# Editing an antibody Fv against RsfS

The target was the ribosomal silencing factor RsfS from Erysipelothrix.

Target sequence (residues unprefixed): MELLELIKKTMEDKKAHDVVVVDFKNTSPICDYFVICDASNARQVNAISEAIDEAVSKQGYAIRRSDSKTDSPWILLDAGDVVAHVFLTEERQRYNLEKLYAEYISQ

Starting Fv (heavy chain H: and light chain L:, each numbered sequentially): VH: QVQLQQSGPRLVRPSQTLSLTCAISGDSINSGWALWSWIRQSPSRGLEWLGRTSARRPGANDYAVSVKSRITVNPDTSRNQFTLQLNSVTPEDTALYYCARDPGGLPSGIFPYFAYWGQGTLVTVSS VL: QSALTQPASVSGSPGQSITISCTGTSSDGGYIGPINWYQQHPDKAPKVLLYEDYKRPSGVSSRFSGSKSGNTASLTISGLQAEDQADYHCSSQISGNTIVFGGGTKLTVL

Predicted complex (target, then binder):
């Protein structure tokens, strides 16, 4: 399974809210995709992040999370070409990455 | 200790190409997730980010809209340096040009900031 | 016109606190990403003071603090000292992957 689809499926299986893909169309020096979701509480944020880490690692991809705190309101998981963002709902609204990258988001 | 050393001509004629080089010492251009930018400064426009490149993902560059049609930024891994080419210059391109290093946001995040700067090169575009 | 607006100048006396603002303009709906702050002394390259609105790199004095509310960021310098006299620039990422700088603020220490 391709990395992007693996991460999306993992988020969906863990009942993450409102999964959004930012597709840089090979124009970004950082990565090819962001995948953004949120959850209602810190426990769910951590659970989704751990599931992504496990699923991606099992497929043999290198992956790194931004911090290891179990109560972090925003966890970034760097899988190289795909970077996952798992937010607490309120934190997602505060940063509003969707507005920042709106031109790279398909409807 | 990371240092950025700039070189290139200080006088360029209108319609020609402005070319500058930024040599990196104390680290590799391939180091981690680093991104490499050109920024210029003039009295009328202040600081102006021009564009950035990555040795990790060559060819996938970000450029400022104002210069996008005229700019190229290239990494050169064999010489541990990166370059700026700005085509078809006019006197309005007269500025103090800086190269700068951005850690790429990872692991510290995805948002760029410039902790390392070159010494600056004043380029005059004049007949 | 810059997508980030700063006052052209501010002044203060030694020991006072001053605040420099940085506001996103309506040209892109006023939205700004996390804000960085740079200090620039004459004939020197800028030096980063803060990143991601309030985070301070190692070696930067705790006299420098930052905040952001809505589309306005603020740099506060407490215990003003003569060597704080410099230009101060904010920067942010705006729509897409574009990086912009504010017009700069000249701080005069009286």
């Amino acid at each position: 399974m391709e990395l992007l689809e693996l991460i999306k499926k993992t988020m969906e299986d863990k009942k993450a809210h409102d999964v959004v893909v930012v597709d840089f169309k090979n124009t970004s020096p950082i990565c090819d995709y962001f995948v953004i979701c949120d959850a209602s509480n810190a426990r769910q944020v951590n659970a989704i992040s751990e599931a992504i880490d496990e699923a991606v690692s099992k497929q043999g991809y290198a992956i790194r999370r931004s911090d290891s705190k179990t109560d972090s309101p925003w966890i970034l998981l760097d899988a190289g070409d795909v970077v996952a963002h798992v937010f607490l709902t309120e934190e997602r609204q505060r940063y509003n990455l969707e507005k920042l990258y709106a031109e790279y988001i398909s409807q | 200790q990371v240092q950025l050393q700039q070189s290139g001509p200080r006088l360029v004629r209108p319609s020609q190409t402005l070319s500058l080089t930024c040599a990196i010492s104390g680290d590799s251009i391939n180091s981690g997730w680093a991104l490499w930018s050109w920024i210029r400064q003039s009295p009328s426009r202040g600081l102006e980010w021009l564009g950035r490149t990555s040795a990790r993902r060559p060819g996938a560059n970000d450029y400022a809209v104002s210069v996008k049609s005229r700019i190229t930024v290239n990494p050169d891994t064999s010489r541990n340096q990166f370059t700026l080419q700005l085509n078809s210059v006019t006197p309005e391109d007269t500025a103090l040009y800086y190269c700068a290093r951005d850690p790429g946001g990872l692991p510290s995040g995805i948002f760029p900031y410039f902790a390392y700067w070159g010494q600056g090169t004043l380029v005059t575009v004049s007949s | 016109q810059s997508a980030l607006t700063q006052p052209a100048s501010v002044s203060g006396s030694p020991g006072q606190s001053i605040t420099i603002s940085c506001t996103g303009t309506s040209s892109d709906g006023g939205y700004i990403g996390p804000i960085n702050w740079y200090q620039q002394h004459p004939d020197k390259a800028p030096k980063v003071l803060l990143y991601e609105d309030y985070k301070r790199p190692s070696g930067v004095s705790s006299r420098f603090s930052g905040s952001k509310s809505g589309n306005t960021a603020s740099l506060t310098i407490s215990g003003l000292q003569a060597e704080d006299q410099a230009d101060y620039h904010c920067s942010s990422q705006i729509s897409g992957n574009t990086i912009v700088f504010g017009g700069g603020t000249k701080l005069t220490v009286l």

Every structure and effect on binding here is a model's prediction, presumably reasonable but never measured.

## H:Ala60 to Tyr and H:Phe111 to Ile

With these edits, the predicted complex was tighter than the starting one. H:Tyr60 lay along the target's Asn26 to Pro29 loop, which alanine had only grazed. H:Ile111 kept phenylalanine's contacts with Trp74 and Tyr95 but lost Leu97. Either edit could have been responsible, and both were carried forward in the current lead.

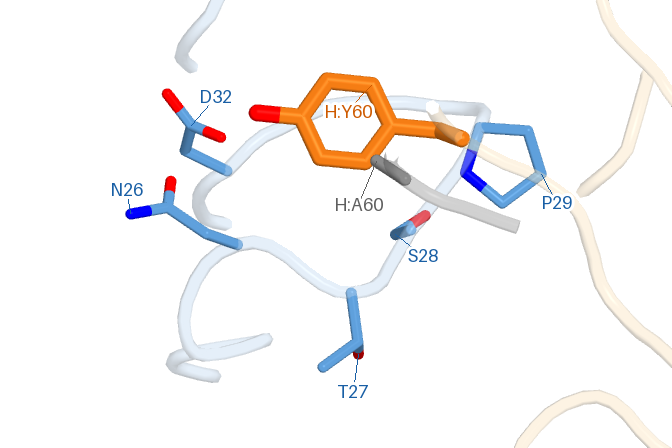
H:Ala60 to Tyr beside Asn26 through Pro29, with the old side chain gray, the new one orange and target residues blue. In every panel, a dashed line is a polar contact in that particular model; the text counts only contacts that most of the models share.

## H:Ser54 to Lys and L:Tyr54 to Phe

This variant was predicted to bind less strongly than the current lead. Lysine touched Pro29 just as serine had. Phenylalanine stayed against Arg94 but lacked the hydroxyl that had hydrogen bonded to it, a plausible cost.

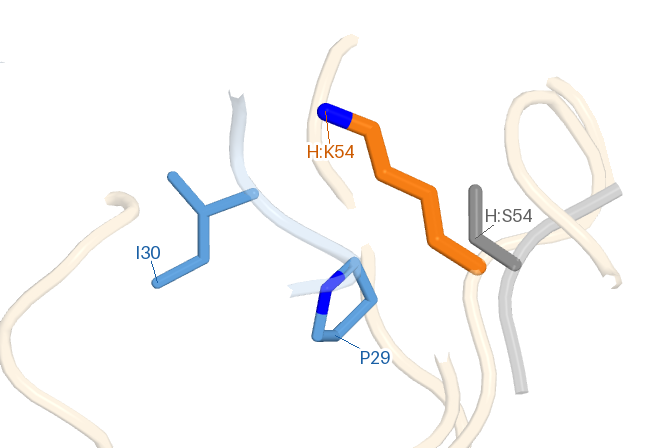
H:Ser54 to Lys, with Pro29 and Ile30.

## H:Arg57 to Asn, L:Tyr31 to Ala and L:Ser95 to Tyr

Introducing these edits greatly weakened predicted binding. H:Arg57 had stretched along Pro29, Ile30 and Cys31 and formed salt bridges with Asp32 and Asp81, whereas short, neutral asparagine reached only Pro29. L:Ala31 gave up a hydrogen bond to Tyr95's backbone and close contact with Lys99 and Leu100. L:Tyr95 remained peripheral, so the two shortened side chains were the likelier causes.

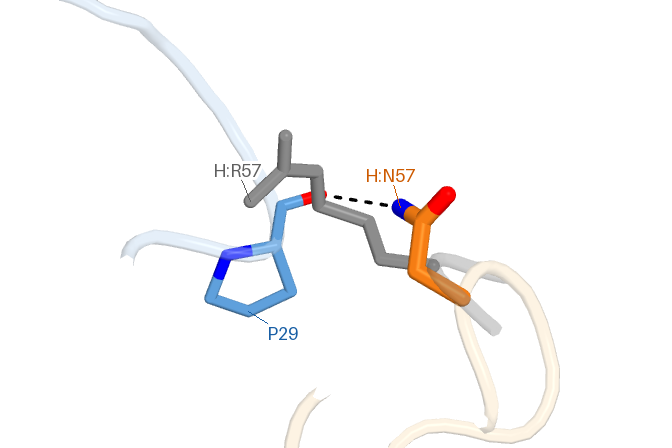
H:Arg57 to Asn near Pro29, with the old binder overlaid on the new pose.

## H:Tyr60 to Trp and L:Ser95 to Ile

With this pair, the modelled complex was weaker. Tryptophan kept Thr27 and Pro29 but lost Asn26 and Ser28, suggesting that the larger ring fitted the loop poorly. L:Ile95, like serine, only skimmed the target.

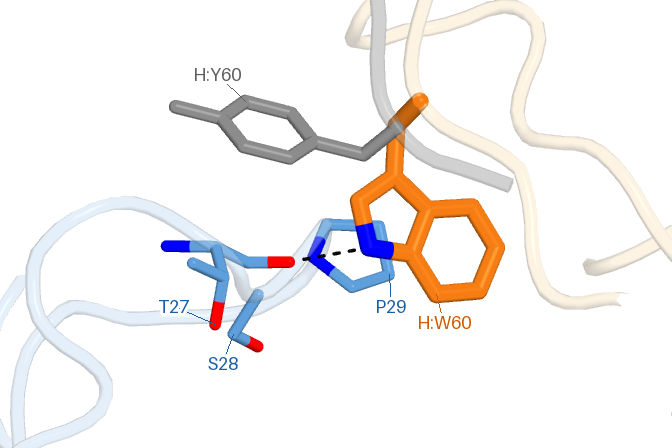
H:Tyr60 to Trp near Thr27, Ser28 and Pro29, with the old binder overlaid on the new pose.

## H:Gly32 to Thr and H:Tyr60 to Ala

This variant was expected to bind about as strongly as the current lead, which stayed in place. Threonine added a faint contact with Asp78, while alanine surrendered tyrosine's close fit along the loop. Unless threonine compensated, the earlier gain probably owed more to H:Ile111 than to H:Tyr60.

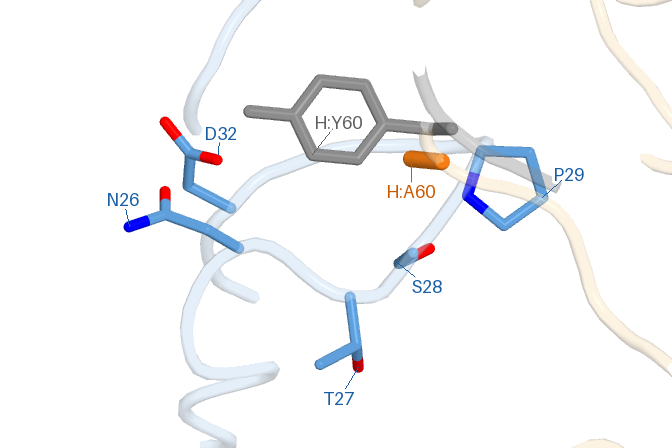
H:Tyr60 to Ala, with Asn26 through Pro29 and Asp32.

## H:Ile110 to Val and L:Asn97 to Gln

These edits left predicted binding essentially unchanged and were not kept. Valine, smaller but still hydrophobic, held Phe34 and His85 and traded Ile30 for Trp74. Glutamine reached Phe24 and hydrogen bonded to Ser28, where asparagine had no lasting contact, yet there was no net benefit.

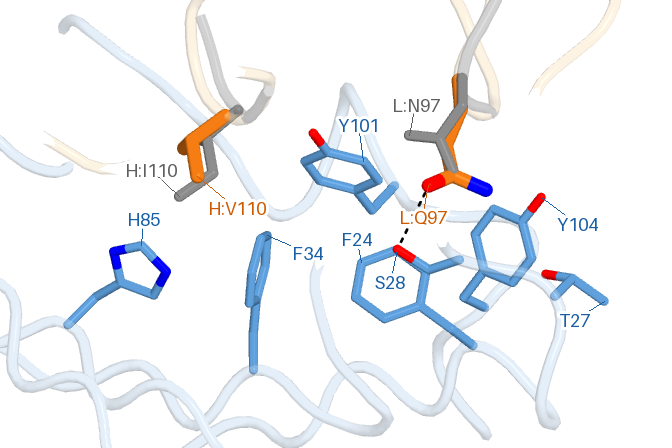
H:Ile110 to Val and L:Asn97 to Gln, with Phe24, Ser28, Phe34 and His85.

## H:Ser108 to Gly

With glycine replacing H:Ser108, the predicted complex was about as tight as before, and serine stayed. Neither residue engaged the target consistently, which probably explains the tolerance.

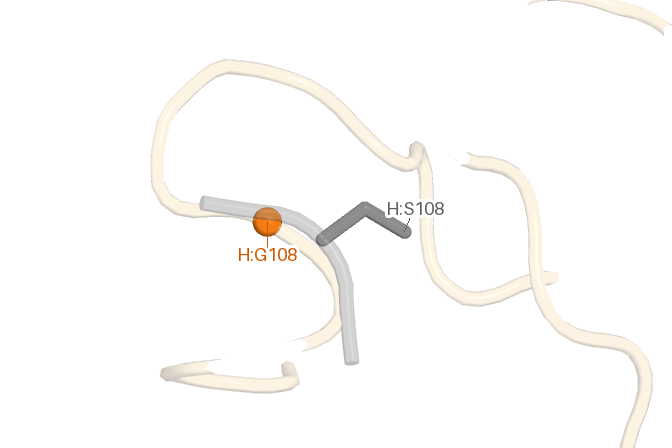
H:Ser108 to Gly, with no target residue near enough to draw.

## H:Leu106 to Thr, H:Ile110 to Gln and L:Asn97 to Leu

This variant was computed to bind less strongly than the current lead. H:Leu106 had rested against Ser66 and Leu76, but threonine only brushed Leu76. H:Gln110 lost isoleucine's hold on Ile30, Phe34 and His85. Placing polar groups opposite this largely hydrophobic surface apparently outweighed L:Leu97's new contacts with Tyr101 and Tyr104.

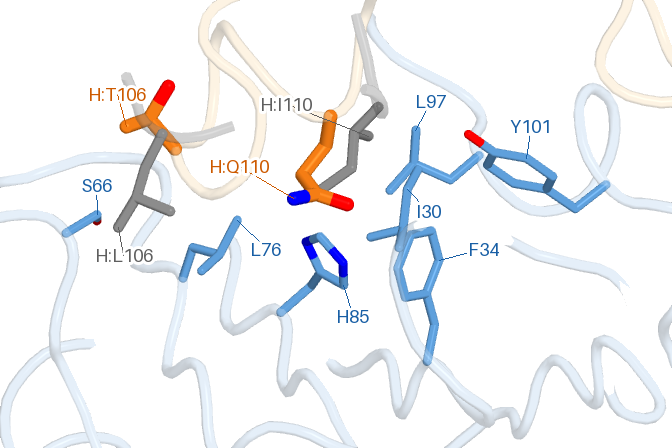
H:Ile110 to Gln and H:Leu106 to Thr, with Ile30, Phe34, Ser66, Leu76 and His85.

## H:Pro107 to Arg

When arginine replaced H:Pro107, the predicted complex was far tighter, and this variant became the current lead. Both residues sat against Trp74. Elsewhere, H:Leu106 gained contact with Asp78 and L:Asn97 hydrogen bonded to Tyr101, while other contacts dropped away.

These shifts do not readily explain so large a gain. Arginine's flat, charged tip may suit the tryptophan ring, or removing proline may have let the heavy chain's third binding loop settle better.

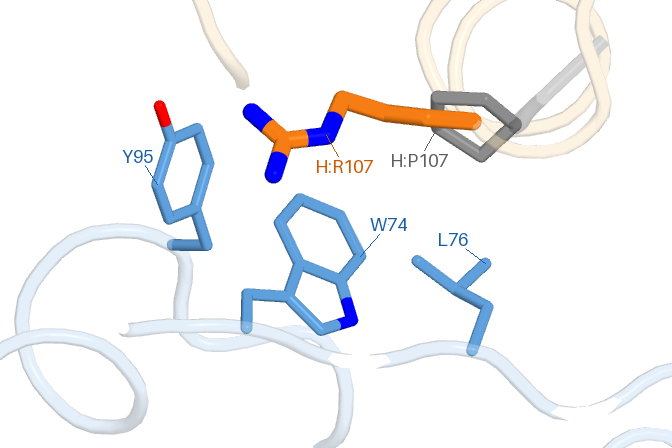
H:Pro107 to Arg, with Trp74, Leu76 and Tyr95.

## H:Ile110 to Val

Introduced alone into the current lead, H:Ile110 to Val left modelled binding essentially unchanged and was not retained. Valine kept Phe34, exchanged Ile30 for His85 and Leu97, and hydrogen bonded to Tyr101 through its own backbone. It looked like an even trade between similar side chains.

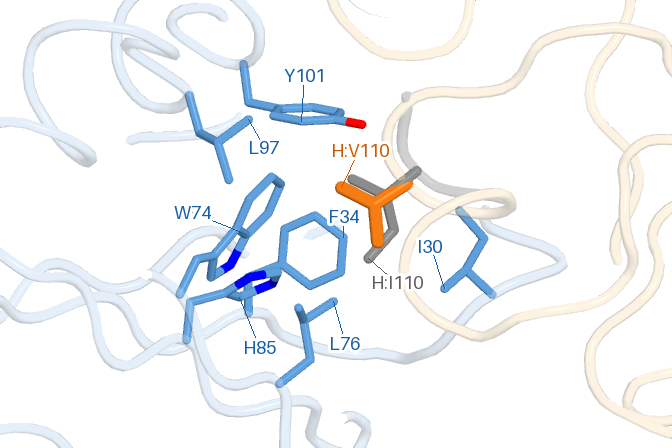
H:Ile110 to Val, with Ile30, Phe34, His85, Leu97 and Tyr101.

## H:Ile110 to Asn and L:Lys55 to Asp

This variant was predicted to bind far less strongly than the current lead. Asparagine lost isoleucine's contacts with Ile30 and Phe34, and neighboring H:Ile111 came away from Trp74 and Tyr95. L:Asp55 formed a salt bridge with Arg94, where lysine had merely grazed Tyr95. The new charge pair seemingly could not make up for the disrupted hydrophobic patch.

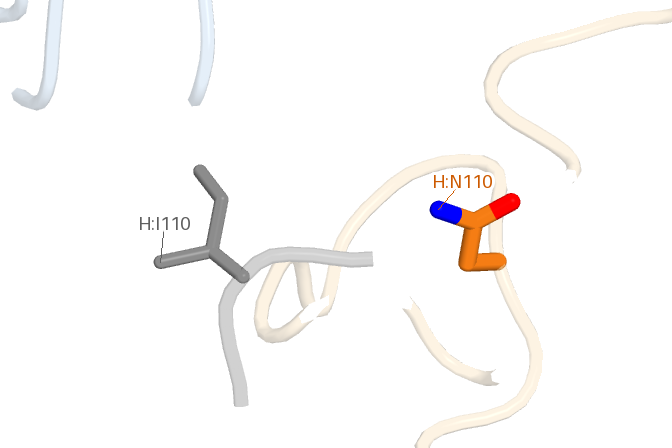
H:Ile110 to Asn, with the old binder overlaid on the new pose and no target residue near enough to draw.

## L:Tyr31 to Phe

With phenylalanine replacing L:Tyr31, the computed complex was about equally tight, and the current lead stood. The hydrogen bond to Tyr95's backbone disappeared, but the ring kept Lys99 and added Asn96 and Leu100. The hydroxyl therefore seemed dispensable here.

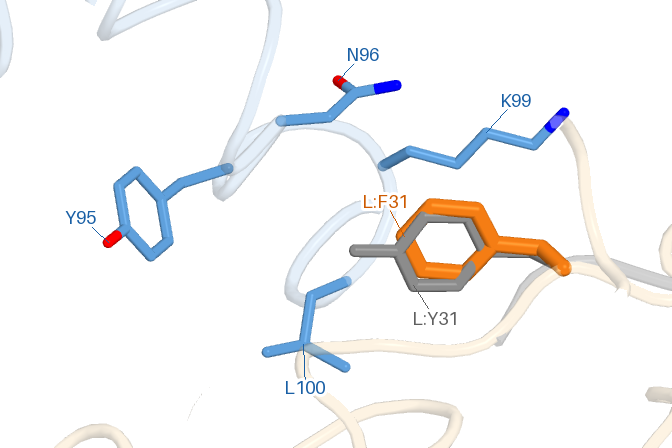
L:Tyr31 to Phe, with Tyr95, Asn96, Lys99 and Leu100.

## H:Arg107 to Trp and L:Gly96 to Asn

These edits sharply weakened predicted binding. H:Trp107 met Ser66 instead of Trp74. L:Asn96 touched Glu103 but lost glycine's backbone-to-backbone hydrogen bond with Leu100, which may need a conformation that glycine adopts easily. Either loss could have driven the drop.

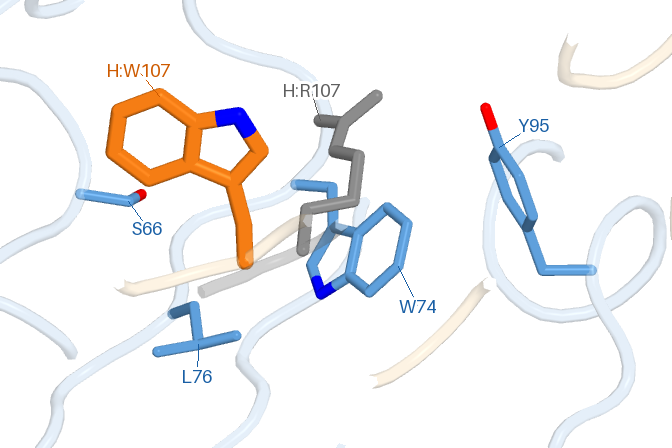
H:Arg107 to Trp, with Ser66, Trp74, Leu76 and Tyr95.

## H:Gly109 to Ala, H:Ile110 to Val and L:Tyr31 to Phe

With these edits, the predicted complex was tighter, and all three entered the current lead. H:Val110 again traded Ile30 for His85, Leu97 and a backbone bond to Tyr101. L:Phe31 lost the bond to Tyr95 and lay against Lys99 and Leu100.

Each of those edits had been neutral alone, pointing to H:Ala109 or to the combination. Alanine, like glycine, scarcely reached Ile30, so its contacts offered no explanation, though it may have stiffened its loop.

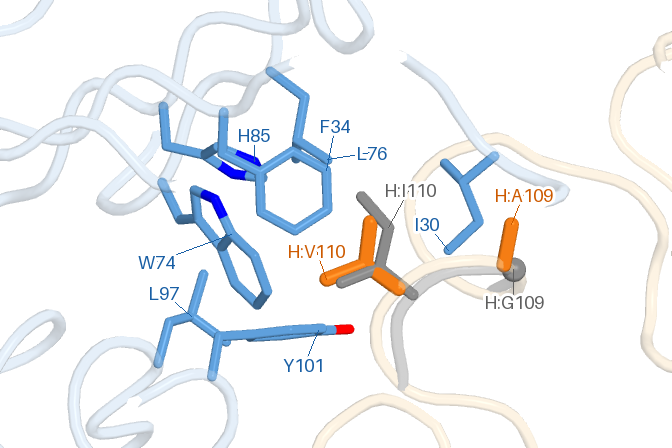
H:Ile110 to Val and H:Gly109 to Ala, with Ile30, Phe34, His85, Leu97 and Tyr101.

## H:Ala109 to Leu, L:Glu52 to Ala and L:Tyr54 to Phe

This variant was expected to bind less strongly than the current lead. Leucine made firmer contact with Ile30, but L:Ala52 lost glutamate's hydrogen bonds with Arg94 and Tyr95, and L:Phe54 again lost the bond to Arg94. Those polar losses were plausible causes, although no edit was tested alone.

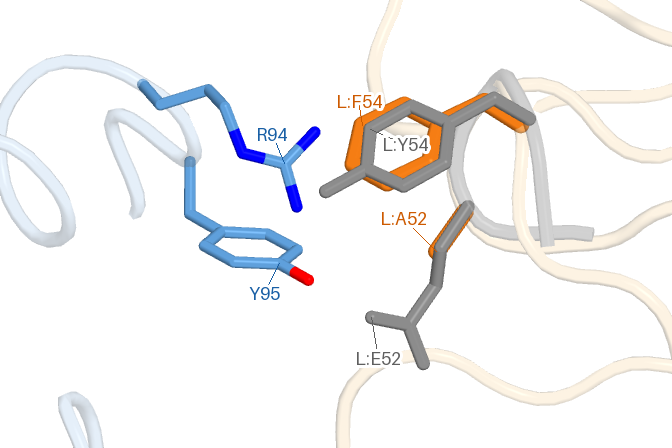
L:Glu52 to Ala and L:Tyr54 to Phe, with Arg94 and Tyr95.

## L:Ser95 to Asp

Replacing L:Ser95 with aspartate left predicted binding essentially unchanged, and serine was kept. Serine had lightly touched Leu100 and Glu103. Aspartate brought a like charge near Glu103, perhaps tolerated because water can screen repulsion at an interface's edge.

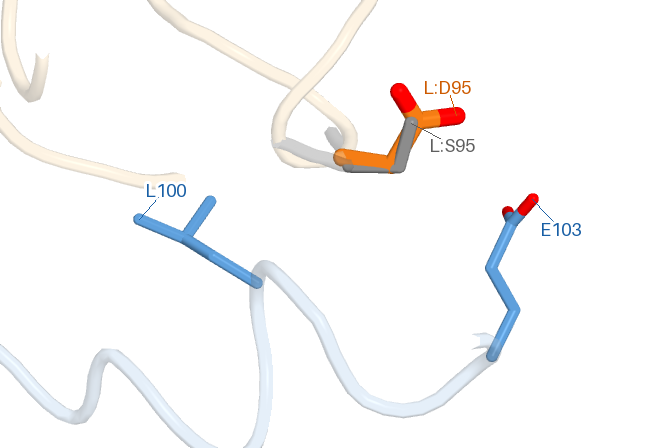
L:Ser95 to Asp, with Leu100 and Glu103.

## The best design

The best design carried H:Tyr60, H:Arg107, H:Ala109, H:Val110, H:Ile111 and L:Phe31. It was predicted to bind far more strongly than the start, with a confidently modelled interface.

Its sequence: VH: QVQLQQSGPRLVRPSQTLSLTCAISGDSINSGWALWSWIRQSPSRGLEWLGRTSARRPGYNDYAVSVKSRITVNPDTSRNQFTLQLNSVTPEDTALYYCARDPGGLRSAVIPYFAYWGQGTLVTVSS VL: QSALTQPASVSGSPGQSITISCTGTSSDGGFIGPINWYQQHPDKAPKVLLYEDYKRPSGVSSRFSGSKSGNTASLTISGLQAEDQADYHCSSQISGNTIVFGGGTKLTVL

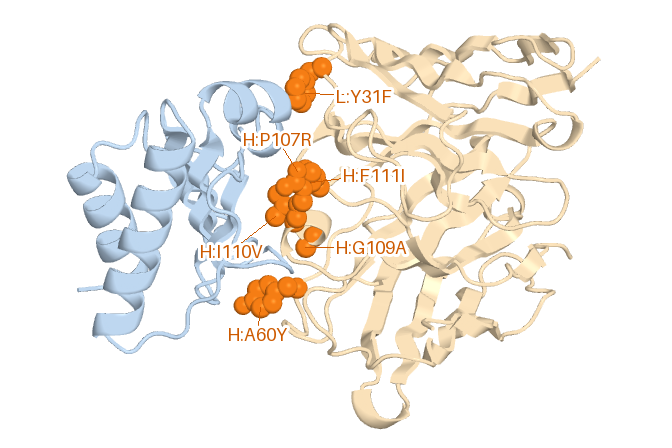
The whole complex, with the target pale blue, the binder pale orange and side chains that differ from the start as orange spheres.

## What RsfS wants from a binder

The predictions favor compact hydrophobic side chains against Phe34, Trp74, Leu76 and Tyr95: H:Leu106, valine or isoleucine at H:110, and H:Ile111. Among them, arginine at H:107 beside Trp74 has the clearest support from a single edit, and alanine at H:109 may help.

Around that patch, the evidence comes mostly from combined edits. It favors long, positive H:Arg57 spanning the Pro29 loop toward Asp32, an aromatic ring at L:31 against Lys99 and Leu100, and glycine at L:96. L:Glu52 and L:Tyr54 supply hydrogen bonds to Tyr95 and Arg94.

The predictions argue against polar residues at H:110, even alongside new contacts elsewhere. Variants that shortened H:Arg57 and L:Tyr31, removed the L:Tyr54 hydroxyl, or put tryptophan at H:60 or H:107 also fared worse, while small substitutions at H:108 and L:95 made little predicted difference.